# Shaping a nanobody against a cystatin domain

The target is a cystatin domain-containing protein from Cyprinoidei, the carps and their relatives.

Target sequence: MTEVAGVCGVVAWTKVKPVTLEVIKICIEVRPQIEKMKEDNWKIYIPVVYSQIVKGMNYVVKVLVDEHGDGVCVHAMIKLPCNGGELSVTGIQFHKKFDDPLIHF

The site spans strands, a helix and neighbouring loops, and it mixes hydrophobic side chains with acidic ones. The binder is a 120-residue nanobody that reaches it with three loops, CDR1, CDR2 and CDR3.

Starting nanobody: EVQLVESGGGVVQPGGSLRLSCAASGFTVSDYFMYWYRQAAGIERELIASIFALGLTYYVDSVKGRFTISRDNSENTMYLQMNSLRAEDTGLYYCAASEYDRGPGRPDYWGQGTLVTVSS

Backbone model:
């Protein structure tokens, strides 16, 4: 067993971090799912920050959608199913303020 | 200690251009969310532009297409290029920065501001 915060044998969420290119691609891939859940399309869709499970493909993300030039965001939970299917949005919180903390749910 | 120092404000005619600078110390500009805010007389500070870790940018509708936010990591400086200036752009312009764990909406650090006056 590695140290307490090691890469093996510990399941934890990372601290909130700026999105990487990989996370942006994930957010773009699931964008149709999120917009379907909203029943509308955003003109602005900018992934900003995320957290993820260290050993998995589970993410919580903040995406700036700015519906009316007001800086509004959504927080979304995204995961890759265990059976190897497509990335999916497992939950979403609409109408988040720009400065609301990003917390997995 | 984090410090942000704005410069480049001044008086300009409508339709003119200015370039604002925000020199940062105490952190690396690429490691923080950075913003430009402005404050017109009698109005609360408003976010106008943001630049994120990978160079992603956001602009409010009132400045989109006219203003460009950028940064120069070698100079540890953020910029705001302001073109096609209008009288309503008059105000005190602040640069600001935040750590990534709170998101971009409430900056932890602020500069002192630089005044932009668009005379008509």
């Amino acid at each position: 067993m590695t140290e307490v915060a090691g890469v093996c044998g510990v399941v934890a969420w990372t601290k909130v971090k700026p999105v990487t290119l990989e996370v942006i691609k994930i957010c773009i891939e699931v964008r149709p799912q999120i917009e379907k859940m909203k029943e509308d399309n955003w003109k602005i869709y900018i992934p900003v920050v995320y957290s993820q499970i260290v050993k998995g493909m589970n993410y919580v993300v903040k995406v700036l959608v700015d519906e009316h030039g007001d800086g509004v965001c959504v927080h979304a939970m995204i995961k890759l199913p265990c059976n190897g299917g497509e990335l999916s949005v497992t939950g979403i919180q609409f109408h988040k303020k720009f400065d609301d903390p990003l917390i997995h749910f | 200690e984090v410090q942000l120092v704005e410069s480049g404000g001044g008086v300009v005619q409508p339709g003119g251009s200015l370039r604002l600078s925000c020199a940062a110390s105490g952190f690396t500009v690429s490691d923080y969310f950075m913003y430009w805010y402005r404050q017109a007389a009698g109005i609360e500070r408003e976010l106008i532009a943001s630049i994120f870790a990978l160079g992603l940018t956001y602009y409010v509708d009132s400045v989109k297409g006219r203003f460009t936010i950028s940064r120069d990591n070698s100079e540890n400086t953020m910029y705001l290029q302001m073109n096609s200036l209008r009288a309503e752009d008059t105000g005190l312009y602040y640069c600001a920065a935040s750590e990534y764990d709170r998101g971009p909406g409430r900056p932890d650090y602020w500069g002192q501001g630089t005044l932009v006056t668009v005379s008509s």

Residues are numbered sequentially along each chain, without an antibody numbering scheme. All structures and effects described here are computed predictions, and real binding may differ. Each mutant is made from the current lead, the best nanobody so far, and is compared with it.

## The middle of CDR3

The first mutant has histidine in place of Arg102, which only grazes target Phe98 and Asp99. Predicted binding is improved, and this mutant becomes the current lead. His102 makes no stable contact with the target, so its contacts do not explain the gain.

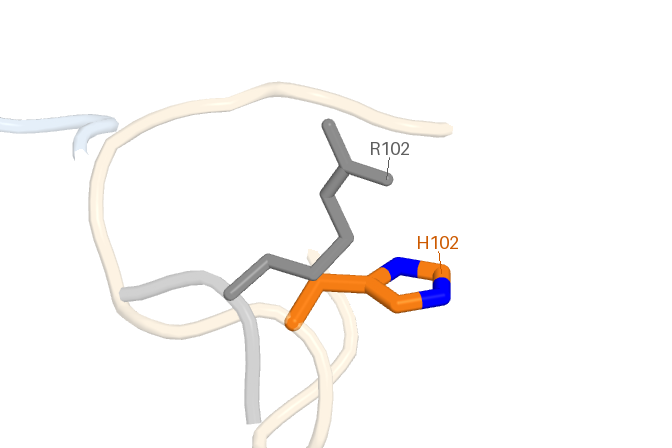
Histidine (orange) in place of Arg102 (gray), with no target residue, blue in other close-ups, near enough to draw. Only one of the repeated predictions is pictured each time, with dashes for its possible hydrogen bonds; the text counts only contacts that most of the models share.

## CDR2 and CDR3 across the strands and helix

Valine in place of Phe52 is paired with phenylalanine in place of Pro104. Phe52, in CDR2, rests on target Val48, Leu64 and Phe98, while Pro104, in CDR3, meets target Val48, Val49, Lys62 and Phe98. The pair is predicted to diminish binding and is dropped. No reliable pose emerges, but valine may be too small to cover this hydrophobic patch.

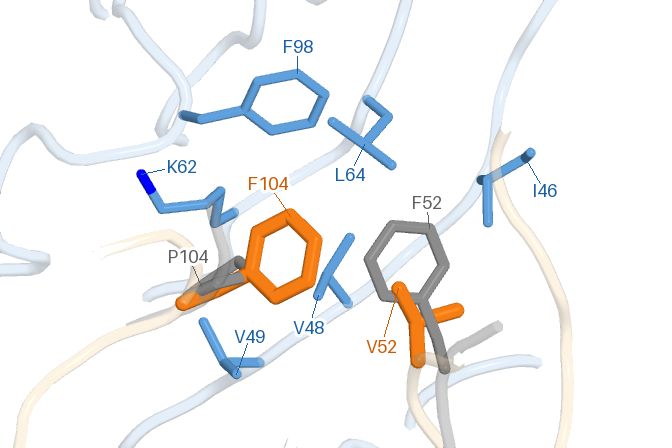
Valine in place of Phe52 and phenylalanine in place of Pro104, near target Val48, Lys62, Leu64 and Phe98.

The next mutant has asparagine in place of Leu54, tryptophan in place of Tyr58 and serine in place of Gly105. In CDR2, Leu54 touches target Thr20 and Leu21, and Tyr58 lies against target Leu64 and Asp66, hydrogen bonding to the latter. Gly105, in CDR3, brushes target Asp99. Predicted affinity is much lower, with no dependable pose. Lost hydrophobic contact or a lost hydrogen bond could contribute.

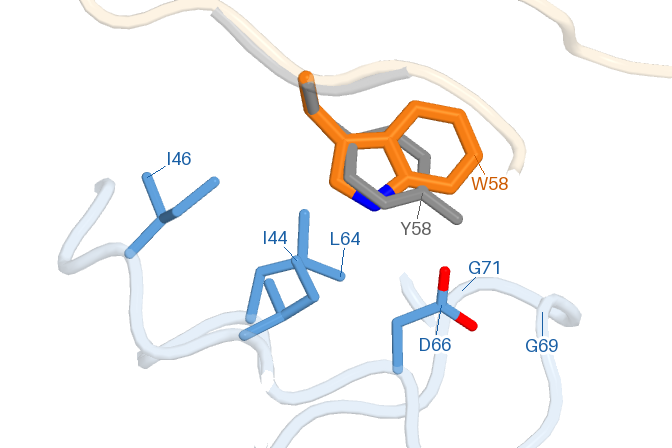
Tryptophan in place of Tyr58, laid onto the earlier pose beside target Ile44, Leu64 and Asp66.

Histidine in place of Leu54 comes with glutamine in place of both Tyr100 and Gly105. Leu54 and Gly105 have the contacts just described, and Tyr100, in CDR3, sits on target Pro18. The calculation strongly disfavors this mutant and cannot place it with confidence. Aromatic rings pack well against proline, so losing one may hurt, though the mutations cannot be separated.

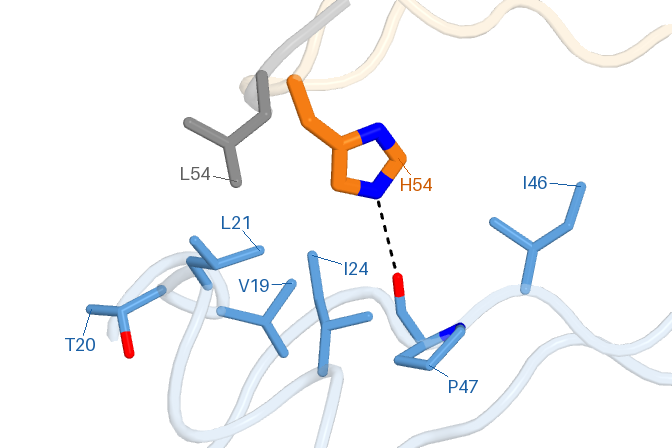
Histidine in place of Leu54, near target Thr20, Leu21 and Ile24.

Valine in place of Phe52 now appears alone, removing the ring that meets target Val48, Leu64 and Phe98. Predicted binding is greatly reduced, and the pose is uncertain. This isolates position 52, where a short branched side chain probably cannot span the patch. The earlier pair lost less, so Phe104 may have partly compensated.

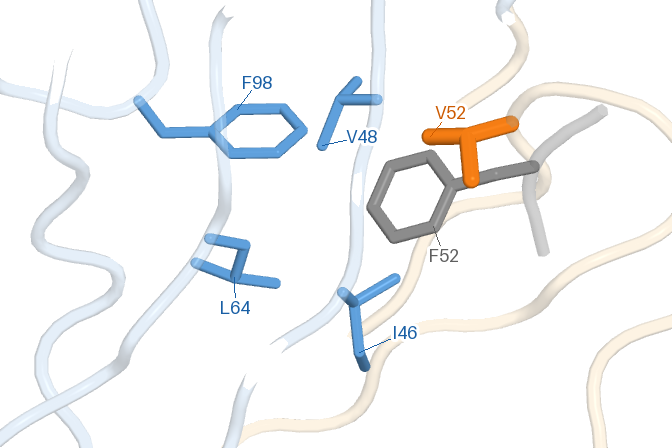
Valine in place of Phe52, among target Ile46, Val48, Leu64 and Phe98.

Another single mutation puts methionine in place of Pro104, the neighbour of target Val48, Val49, Lys62 and Phe98. Predicted binding is essentially unchanged, and the current lead keeps proline. Methionine retains all these contacts except Val49, suggesting that another nonpolar side chain can do much the same job.

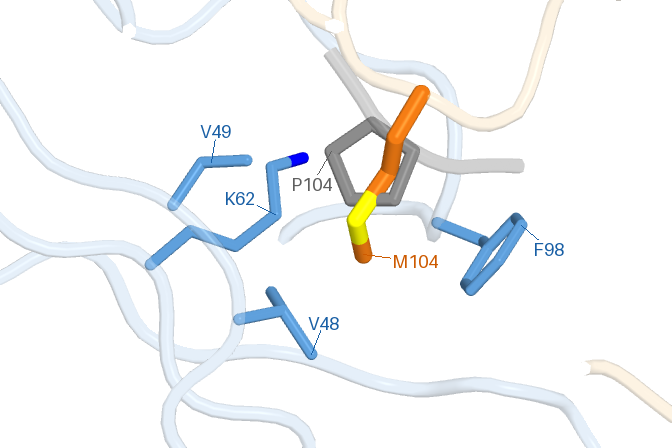
Methionine in place of Pro104, with target Val48, Val49, Lys62 and Phe98.

Tyrosine in place of Leu54, phenylalanine in place of Tyr100 and lysine in place of Gly105 arrive together. On the target, Leu54 meets Thr20 and Leu21, Tyr100 covers Pro18, and Gly105 scarcely reaches Asp99. Predicted affinity is much higher, and all three mutations pass into the current lead.

Tyr54 lies on Leu21 and Ile24 of the target helix, and Phe100 stays on target Pro18. Lys105 contacts target Asp70 and hydrogen bonds to its backbone, bringing a positive charge to an acidic loop. The pose also shifts: binder Phe33, Phe52 and Leu56 gain target Phe98, Ile46 and Ile24, respectively, while binder Tyr58 leaves target Leu64 and Asp66. Broader hydrophobic packing may explain the gain, but no single mutation can take the credit.

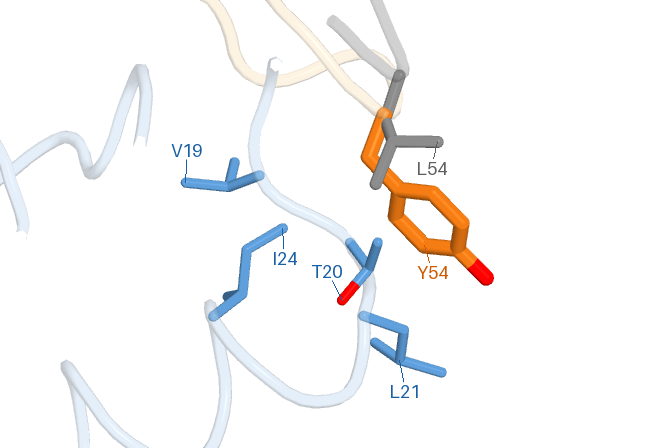
Tyrosine in place of Leu54, beside target Val19, Thr20, Leu21 and Ile24.

## Binder position 58 and the target loops

One mutant combines asparagine in place of Tyr54, tryptophan in place of Tyr58 and tyrosine in place of Phe100. Tyr58 now touches target Ile44 and Gly69 and hydrogen bonds to the backbone of target Glu67, while the other two cover the target's helix and Pro18. The combination is predicted to destabilize the complex severely, and no credible pose results. Asparagine may be too polar for the helix face, and tryptophan lacks tyrosine's hydroxyl.

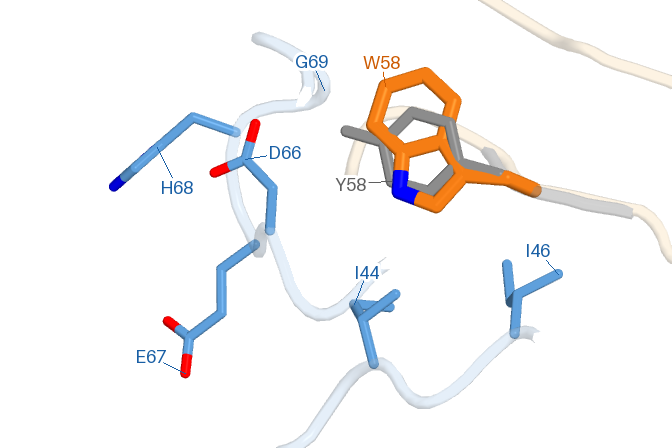
Tryptophan in place of Tyr58, laid onto the earlier pose near target Ile44, Glu67 and Gly69.

Glutamine in place of Tyr58 accompanies leucine in place of Pro104. The tyrosine meets target Ile44, Glu67 and Gly69, and the proline now rests on target Phe98. Predicted binding is sharply reduced, leaving the pose unresolved. Since position 104 accepted methionine, the lost tyrosine is the likelier cause, although that tolerance was seen before the pose shifted.

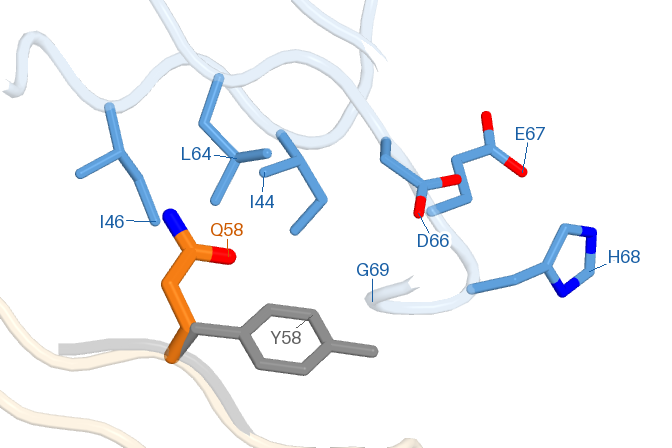
Glutamine in place of Tyr58, laid onto the earlier pose among target Ile44, Leu64, Glu67 and Gly69.

Next come leucine in place of Tyr58, at the same loop contacts, and arginine in place of His102, which now leans on target Asp99. This mutant is heavily disfavored by the calculation. Leu58 touches target Leu64 and Glu67 without the hydrogen bond, and Arg102 only skims target Phe98 and Asp99. The nanobody moves, gaining contacts with target Val16, Val19 and Asp99, but its Phe33 and Phe52 both lose target Val48, and Phe52 also loses target Ile46. Loop contacts seem a poor exchange for packing on the strand.

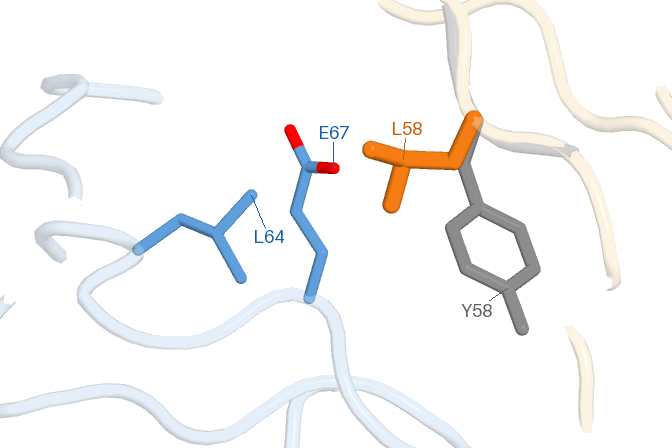
Leucine in place of Tyr58 near target Leu64 and Glu67, with the old binder laid onto the new pose.

## CDR1 and the surface around target Pro18

Isoleucine in place of Phe33 is joined by arginine in place of Phe100. Phe33, in CDR1, covers target Val48, Val49 and Phe98, and Phe100 covers target Pro18. Predicted affinity is far lower, with no trustworthy pose. Two flat rings are lost and a charge is introduced at a nonpolar contact, any of which might be responsible.

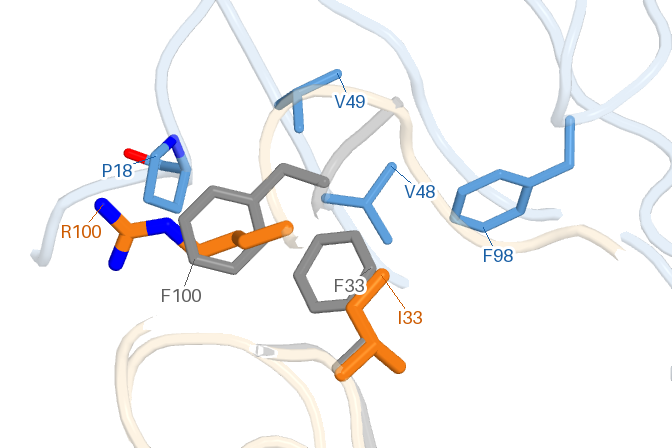
Isoleucine in place of Phe33 and arginine in place of Phe100, laid onto the earlier pose with target Pro18, Val48, Val49 and Phe98.

The same contacts are involved with methionine in place of Phe33 and isoleucine in place of Phe100. These mutations are predicted to diminish binding greatly, and the pose is again uncertain. Both replacements are hydrophobic, which suggests that ring size or shape matters at one position at least.

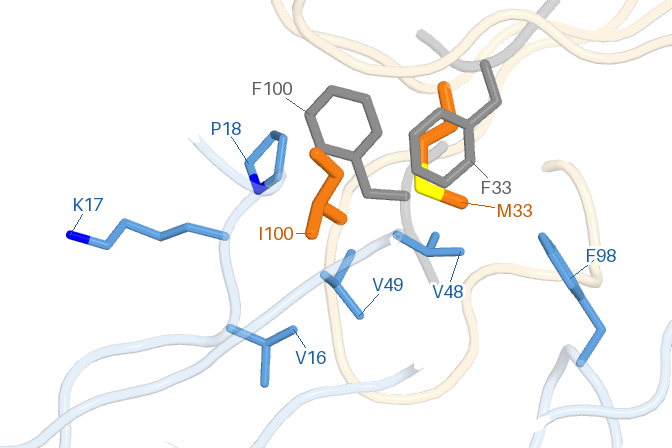
Methionine in place of Phe33 and isoleucine in place of Phe100, near target Pro18, Val48, Val49 and Phe98.

Valine in place of Tyr54 comes with leucine in place of Asp101. Tyr54 lies on target Leu21 and Ile24, whereas Asp101, in CDR3, hardly meets target Asp99. The pair is predicted to boost binding and becomes the current lead. Val54 fits against target Thr20 and Ile24, and Leu101 reaches target Val16. Either a compact fit beside the helix or the added hydrophobic contact could account for this.

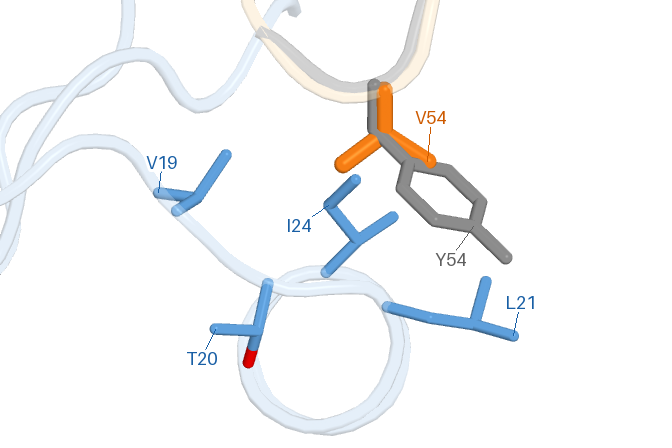
Valine in place of Tyr54, beside target Val19, Thr20, Leu21 and Ile24.

## The strand face and its rim

Asparagine in place of Phe33 is combined with tyrosine in place of Phe52. On the target, both old rings touch Val48 and Phe98, with Phe33 also on Val49 and Phe52 on Ile46 and Leu64. Predicted binding is much reduced. Tyr52 keeps its neighbours and adds a hydrogen bond to target Glu67, but Asn33 merely brushes target Phe98. Among other rearrangements, binder Ala53 loses target Pro18 and Val19. The packing lost at position 33 probably outweighs the new bond.

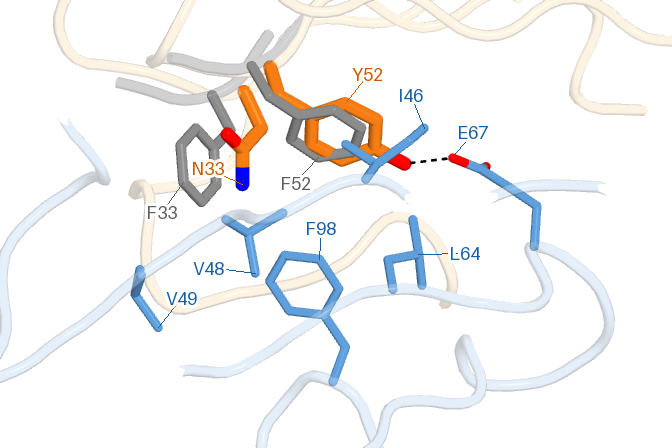
Asparagine in place of Phe33 and tyrosine in place of Phe52, with target Val48, Val49, Glu67 and Phe98.

Another mutant carries isoleucine in place of Phe33, serine in place of Val54 and tyrosine in place of His102. On the target, Phe33 covers Val48, Val49 and Phe98, Val54 meets Thr20 and Ile24, and His102 touches Asp99. The calculation strongly disfavors the set and gives no reliable pose. Reduced nonpolar surface at positions 33 and 54 is a plausible cause.

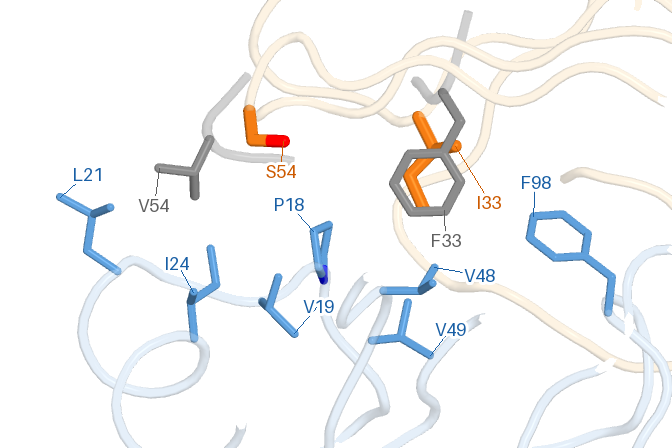
Isoleucine in place of Phe33 and serine in place of Val54, near target Ile24, Val48, Val49 and Phe98.

Leucine in place of Phe52, serine in place of Tyr58 and tyrosine in place of Gly103 form the next set. Phe52 spans target Ile46, Val48, Leu64 and Phe98, Tyr58 touches target Ile44, and the Gly103 backbone hydrogen bonds to target Asp99. Predicted affinity is much lower, and the pose cannot be assigned. The smaller CDR2 side chains may leave gaps, and replacing glycine may distort CDR3.

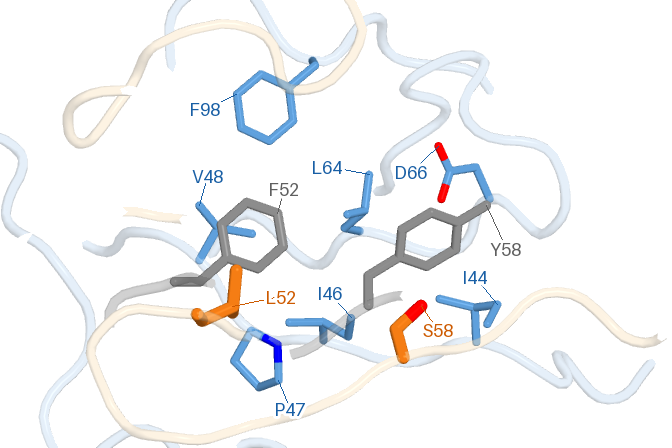
Leucine in place of Phe52 and serine in place of Tyr58, among target Ile44, Ile46, Val48, Leu64 and Phe98.

Aspartate in place of Leu101 restores the starting residue where leucine touches target Val16. Predicted binding is about the same, so the current lead keeps leucine. Asp101 makes only glancing contact with target Phe98 and Asp99. The Val16 contact therefore seems dispensable, which points to binder Val54 as the main source of the earlier paired gain.

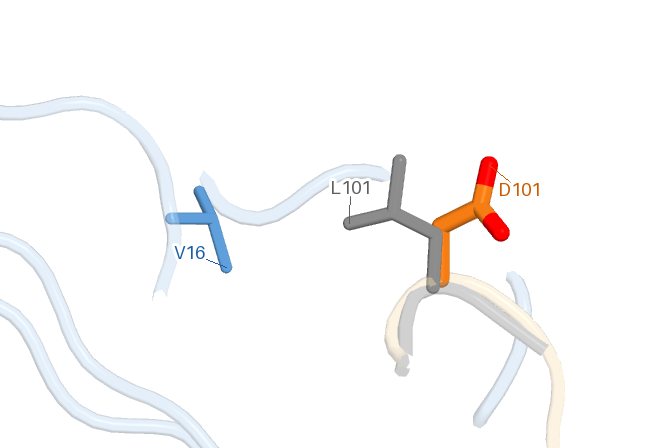
Aspartate in place of Leu101, beside target Val16.

## The whole interface

The best design overall is the lead that acquired Val54 and Leu101, and it also carries Phe100, His102 and Lys105. Its predicted affinity is much higher than that of the starting nanobody, and its interface is modelled with confidence.

Final nanobody: EVQLVESGGGVVQPGGSLRLSCAASGFTVSDYFMYWYRQAAGIERELIASIFAVGLTYYVDSVKGRFTISRDNSENTMYLQMNSLRAEDTGLYYCAASEFLHGPKRPDYWGQGTLVTVSS

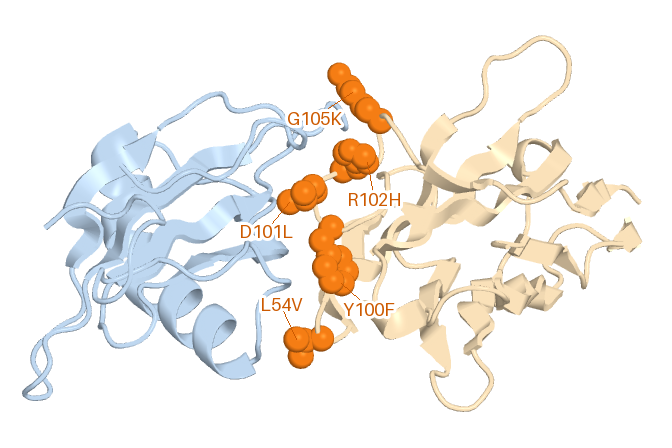
The final complex, with the target pale blue, the binder pale orange and side chains that differ from the start as orange spheres.

The predictions favor a binder with aromatic rings on the target's hydrophobic strand face: Phe33 and Phe52 together cover target Ile46, Val48, Val49, Leu64 and nearby Phe98. Around them, they favor valine at position 54 beside the helix, tyrosine at 58 and an aromatic ring at 100 over target Pro18. Toward the acidic loops, the preferred CDR3 has His102 and Gly103 at target Asp99 and Lys105 at target Asp70. Binder positions 101 and 104 each tolerate at least one alternative.

The calculation disfavors valine at 52 and prefers histidine to arginine at 102. It also disfavors mutants that lose the rings at 33, 58 or 100, enlarge 58 to tryptophan, or put asparagine, histidine or serine at 54, although those mutations appear only in combinations. An extra hydrogen bond at the rim is not expected to repay lost hydrophobic packing at the centre.